# Designing a minibinder for a putative pre-16S rRNA nuclease

The target is a putative pre-16S rRNA nuclease from the Nitrospinae/Tectomicrobia group.

Target sequence: MSHPRILGMDFGEKRIGLAISDSLGLTSQPLGLIERRSDAQLLEEMSGIIREHHVHLLVVGHPVGLSNRDTSIAKRTRRVVKFLRNNLEIPIEKWDERLSTTQADRVLNEMETRPSRKRKKRDVIAAQLILQAYLDRQNMKRPIPHD

Starting binder: QRRETARIYFYVNYLQFKNVERRLREQAASGDPAAARRLLRKFRREWRRIARSYRKNFPYLFQ

A model of the two together, with the target as the first chain:
Amino acid sequence: MSHPRILGMDFGEKRIGLAISDSLGLTSQPLGLIERRSDAQLLEEMSGIIREHHVHLLVVGHPVGLSNRDTSIAKRTRRVVKFLRNNLEIPIEKWDERLSTTQADRVLNEMETRPSRKRKKRDVIAAQLILQAYLDRQNMKRPIPHD
Amino acid sequence: QRRETARIYFYVNYLQFKNVERRLREQAASGDPAAARRLLRKFRREWRRIARSYRKNFPYLFQ
């Protein structure tokens, strides 16, 4: 029997990066990308992932600038999150992603990643880092065995 | 191309593992040591499974 999982999501310009918790809820693993075509297509792909992996919580990166101003991608992200919240059966938590994108870029630069493919990897890595930060905070509060 | 992507994801996973392992060791030293040690053993088993999967699916990472 599989353990319930937590799904991490990062909204990029053209794609959505995905990560998923391990079976112990301690580390995040890369899952993949969803192309942003329509709300209906996104909902279908998300519903499939939630069902397949027994996801019980979605953690979404909140693309807020350092000045906390409302950007066009932040507005779009909020609209899509509201749509998902109204149509998915699991709760959604927002997570401040301001540092996760910078950390993802640092990893990619350290690994000498080619510029032409950097953006796709960045979105998945950002989702990994967003989810990992969430997991770390939860596990520092309540380090309870999972059995 | 698949090699490069797998290398980056494994590197990120390795950093995550080291950070979580350190925190679990610190918890074993200062909290409920029996519970923390049990979780640390489970976590090390899970990491070995993940690393083994990377070796099986992407053997070029380990040469």

All structures and binding effects here are predictions rather than measurements, and they may be mistaken.

## The two helices

What does R7Q, in the binder's first helix, do?

Result: Predicted binding is essentially unchanged, so the starting design remains the reference, the best design so far. R7 lies against target M111 and hydrogen-bonds to its backbone, while the shorter glutamine only grazes it. That bond appears dispensable.

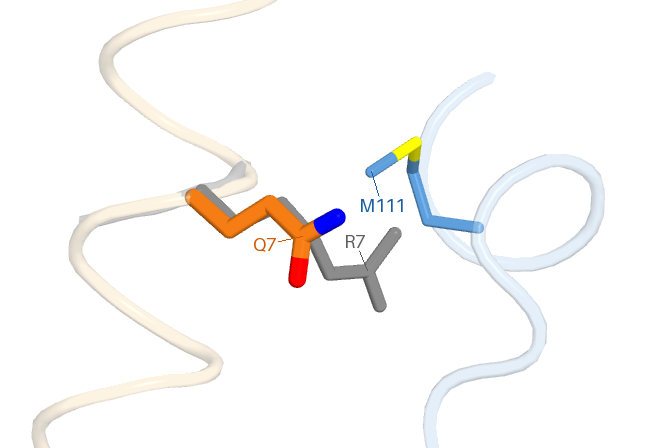
R7Q beside target M111, with the old side chain in gray, the new one in orange and target residues in blue. Here and below, any dashes link polar atoms that lie close in one sampled model; a bond that most other predictions lack is treated as absent in the text.

How does E46L, in the second helix, fare?

Result: It is a better predicted binder and becomes the reference. E46 hydrogen-bonds to target S23 but puts a negative charge beside target D22. Leucine gives up the bond and still rests against target D22 and L24, so relief from charge repulsion probably explains the gain.

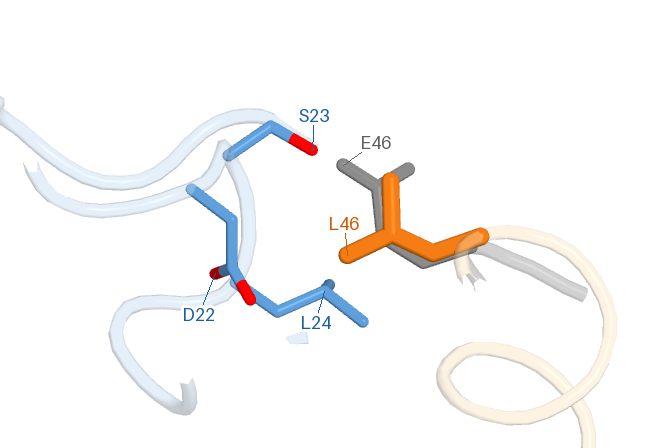
E46L with target D22, S23 and L24.

What happens when I8A/F43H/I50L alters both helices?

Result: The variant comes out far behind in the prediction, with no reliable placement on the target. In the reference, I8 nestles among target L108, M111, K121 and I125, F43 covers target L24, L26 and T27, and I50 only brushes target Q29. Losing hydrophobic contact at either of the first two sites could be responsible.

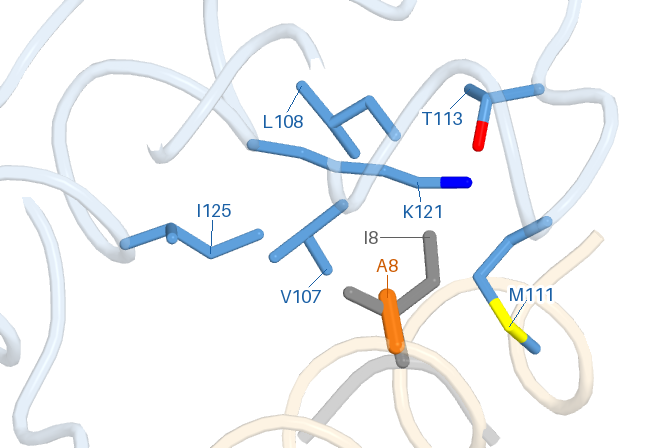
I8A among target V107, L108, M111, K121 and I125.

## The first helix and its surroundings

What is the effect of Q1M/E4D/Q16L?

Result: These mutations are predicted to strengthen binding, and all enter the reference. L16 trades a hydrogen bond to target S28 for packing along target Q128 and Q132. D4 forms salt bridges with target R117 and K121, where E4 made only glancing contact, and M1 has no lasting partner. Binder N13 also gains hydrogen bonds to target Q29 and Q128. Packing and charge pairing may both contribute.

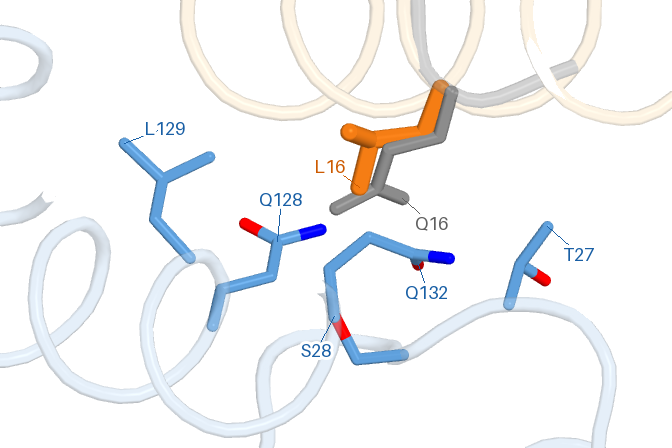
Q16L near target S28, Q128 and Q132.

Where does Y11V/F17H/A36F leave the design?

Result: It is a poorer predicted binder and is set aside. Y11 spans target V107 and M111, whereas the small valine reaches only M111. H17 loses a marginal contact with target T27, and F36 meets target P143 and P145 in place of I144. Reduced coverage at position 11 is one plausible cost.

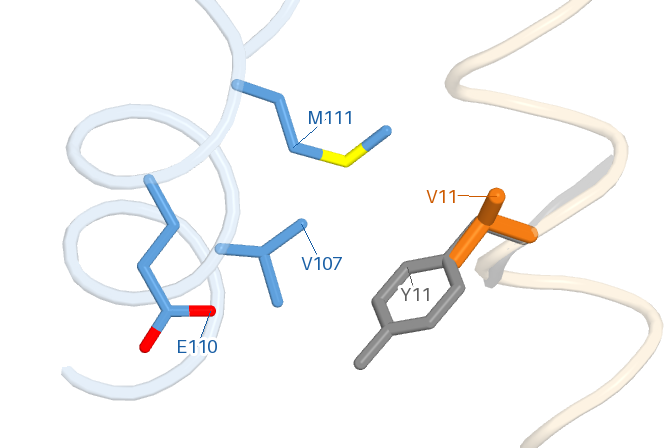
Y11V with target V107, E110 and M111.

## The middle of the interface

How does N13K/Q27Y/L46V compare with the reference?

Result: It is predicted to weaken binding sharply, and the model cannot place it with confidence. Lysine replaces N13, which hydrogen-bonds to target Q29 and Q128, and tyrosine adds bulk where Q27 meets target I144. Valine may be too short to match L46 against target D22 and L24. The individual effects cannot be separated.

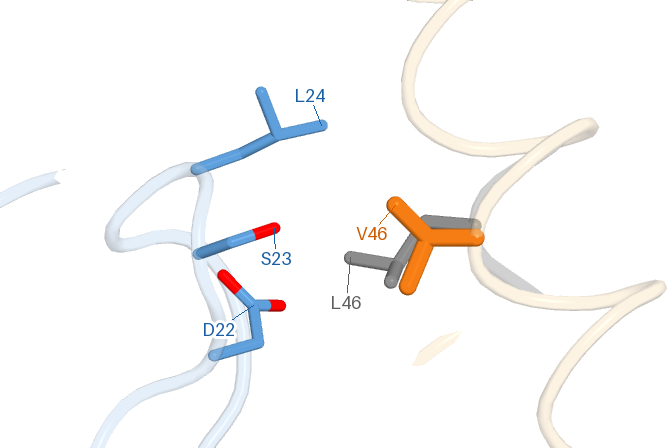
L46V, laid onto the earlier design's pose, with target D22, S23 and L24.

What comes of I8V/F17I/L39A?

Result: This variant falls far behind in the prediction and has no dependable bound arrangement. It trims I8, beside target M111 and I125, and L39, which lies on target L26 and I144. F17 hardly reaches target T27 to begin with. Shrinking several hydrophobic side chains together may leave too little packing, though no single mutation can be blamed.

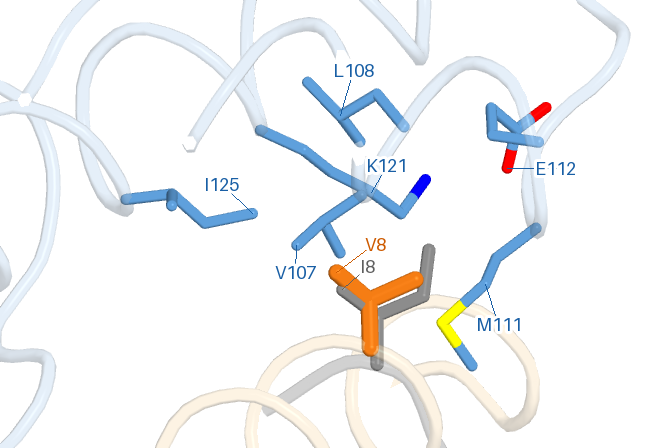
I8V with target L108, M111, K121 and I125.

And R2F/Y11H/L39M?

Result: Binding is predicted to weaken, and the reference stands. F2 removes a positive charge near target R117 but finds no stable contact, and binder D4 loses its salt bridge to that arginine. M39 keeps leucine's partners, target L26 and I144. H11 touches target M111 but misses V107, as valine did, which again suggests value in tyrosine's reach.

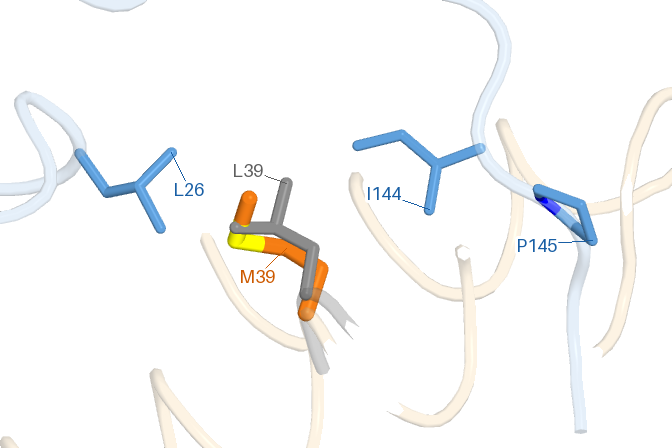
L39M beside target L26, I144 and P145.

What does L16S/V20Y/L46Y do?

Result: It is a much poorer predicted binder, with no trustworthy pose. Serine removes much of the side chain that lies along target Q128 and Q132. The tyrosines put large rings where V20 meets target L26 and T27, and where L46 meets target D22 and L24. Lost packing and crowding are both possible causes.

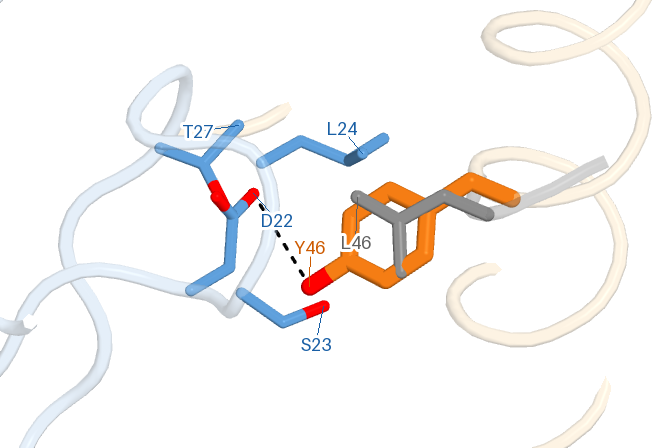
L46Y with target D22, S23, L24 and T27.

## The polar contacts and the ends of the first helix

How does R2E/L16Q/R23E change the picture?

Result: The variant comes out behind in the prediction. E2 forms a salt bridge with target R117, but binder D4 loses its own. E23 gives up arginine's salt bridge to target D136, presumably because both are now acidic. Q16 hydrogen-bonds to target S28 and Q132 but no longer packs against Q128. The new polar contacts do not appear to offset the losses.

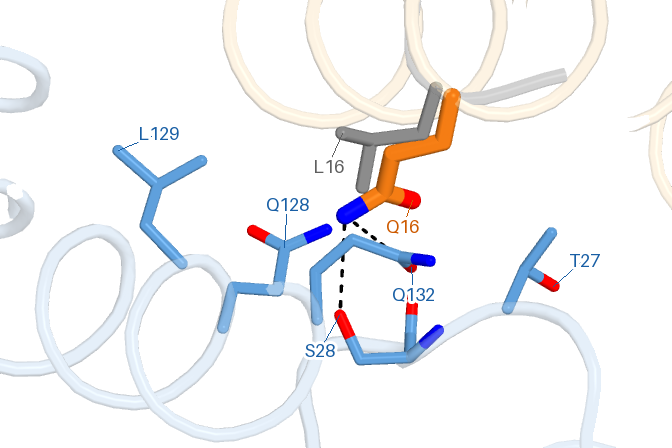
L16Q among target T27, S28, Q128 and Q132.

What follows from R23Y/Q27L/K42M?

Result: Predicted binding weakens greatly, and the binder's position becomes uncertain. Tyrosine cannot reproduce the charge pairing of R23 with target D136. The other mutations put hydrophobic residues where Q27 meets target I144 and K42 meets target L24. Both variants that replace R23 fare badly, hinting that its salt bridge matters, although neither tests it alone.

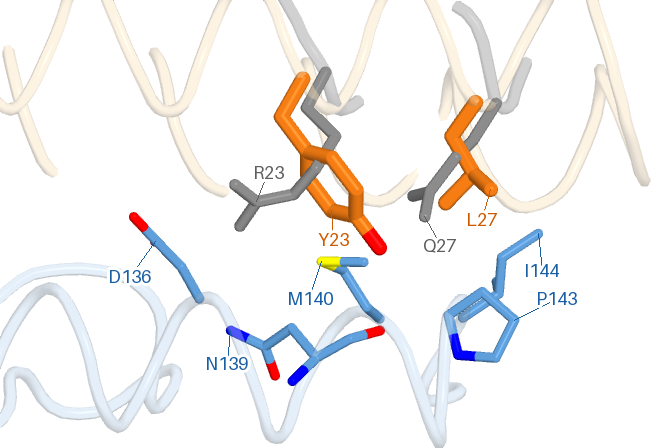
R23Y and Q27L near target D136, P143 and I144.

What about N19G/V20I/Q27E?

Result: This is a far poorer predicted binder. G19 loses a faint contact with target D136, I20 keeps target L26 but loses T27, and E27 still touches target I144. These small shifts hardly explain so large a drop. Glycine's tendency to destabilize helices may play a part.

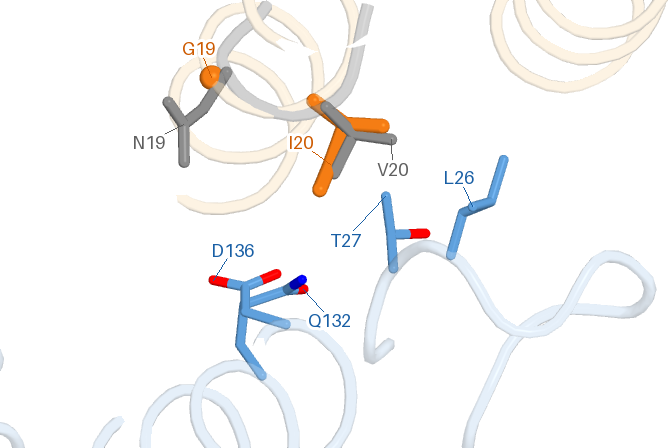
V20I and N19G with target L26, T27, Q132 and D136.

How does I8A/N13D/D32Y turn out?

Result: It comes out ahead in the prediction and becomes the reference. A8 retains only target M111 from isoleucine's broad patch. D13 hydrogen-bonds to target Q128 but no longer to Q29, and loop position 32 stays clear of the target. Binder V12 gains contact with target Q128 and binder A35 with target P145, while binder D4 lets go of target R117. The contacts do not clearly explain the gain, but a large residue at position 8 is evidently not essential here.

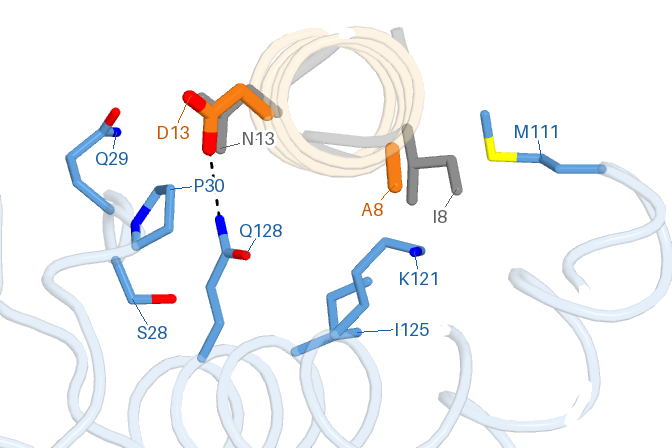
I8A and N13D with target Q29, M111, I125 and Q128.

## The patch around target L26

What does F43H do by itself?

Result: It is predicted to weaken binding and is not kept. Phenylalanine covers target L24, L26 and T27, while histidine holds only L26, and binder V20 also loses target T27. The smaller, more polar ring seems ill suited to this leucine-rich loop, which may partly account for the earlier I8A/F43H/I50L outcome.

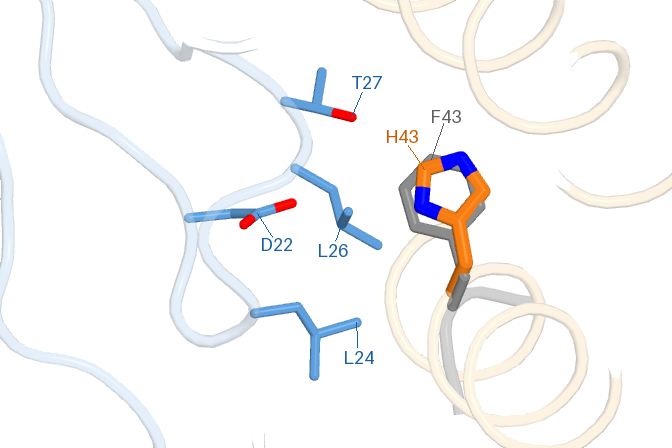
F43H with target D22, L24, L26 and T27.

And F43E, at the same position?

Result: The variant lands far behind in the prediction, without a credible pose. Glutamate replaces the ring with a negative charge facing target L24 and L26, not far from target D22. Together with F43H, this suggests that the site needs a large nonpolar side chain and tolerates an acid especially badly.

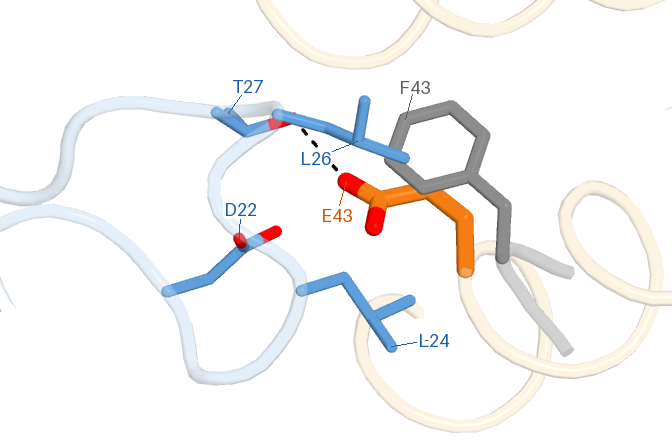
F43E with target D22, L24, L26 and T27.

## The glutamine contacts and the rim

What is the outcome of D13L/L24F/Q27S?

Result: It is a much poorer predicted binder, and its placement is unresolved. Leucine cannot make the hydrogen bond from D13 to target Q128. Binder L24 and Q27 only skim target L26 and P143, respectively. As with the N13K variant, position 13 may need a short polar residue, but both variants also change Q27.

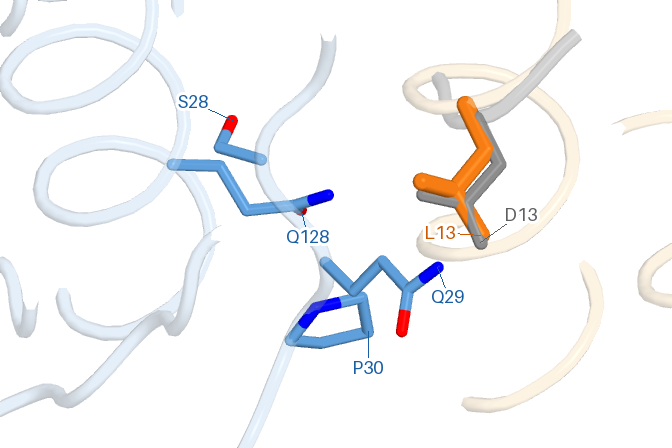
D13L near target S28, Q29, P30 and Q128.

What happens when D4E restores the starting residue?

Result: The prediction is about level, so D4 stays. Aspartate pairs with target K121, and the longer glutamate reaches target R117 as well. The extra salt bridge brings no clear benefit, perhaps because water competes for charges at the rim.

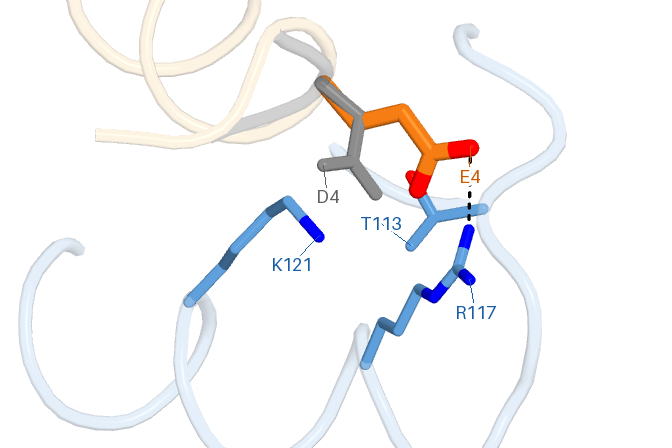
D4E with target T113, R117 and K121.

How does I50L fare alone?

Result: Predicted binding barely moves, and the reference is retained. Both side chains only brush target Q29, so their different branching probably matters little. Binder A35 loses contact with target P145 at no apparent cost.

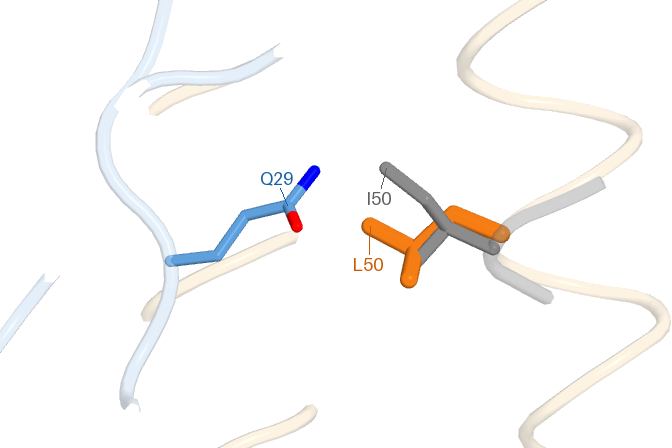
I50L beside target Q29.

## What this target wants

The best design carries Q1M/E4D/I8A/N13D/Q16L/D32Y/E46L. It is a far better predicted binder than the start, with a confidently modelled interface.

Final binder: MRRDTARAYFYVDYLLFKNVERRLREQAASGYPAAARRLLRKFRRLWRRIARSYRKNFPYLFQ

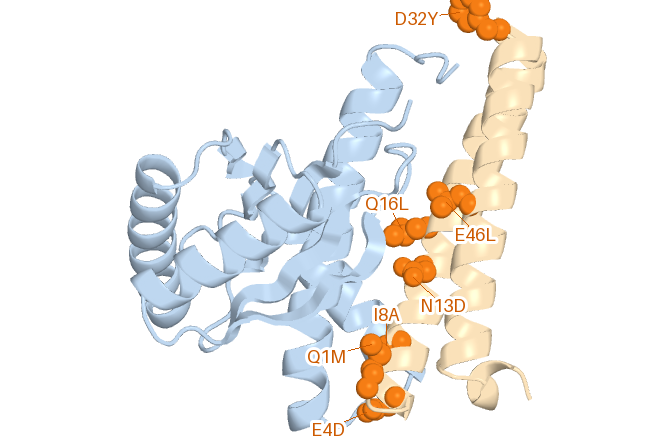
The final complex, with the target in pale blue, the binder in pale orange and side chains that differ from the start as orange spheres.

The predictions favor hydrophobic cover for the target's D22–T27 loop. Single mutations support a large nonpolar ring at binder position 43 and leucine over glutamate at 46. Binder V20 and L39 complete this patch.

Evidence along the first helix comes mostly from combined mutations and is less certain. It favors tyrosine at 11 across target V107 and M111, a short polar residue at 13 for target Q128, leucine at 16 along target Q128 and Q132, and arginine at 23 opposite target D136. Binder Y9 and V12 pack against target I125 but were never varied. Position 4 accepts either acid near target K121, position 8 can be alanine, and the mutations tried alone at 7 and 50 make little difference.

The predictions argue against acids near target D22 or D136, polar replacements for F43 and, more tentatively, glycine within the first helix. An added hydrogen bond or salt bridge does not by itself guarantee better predicted binding.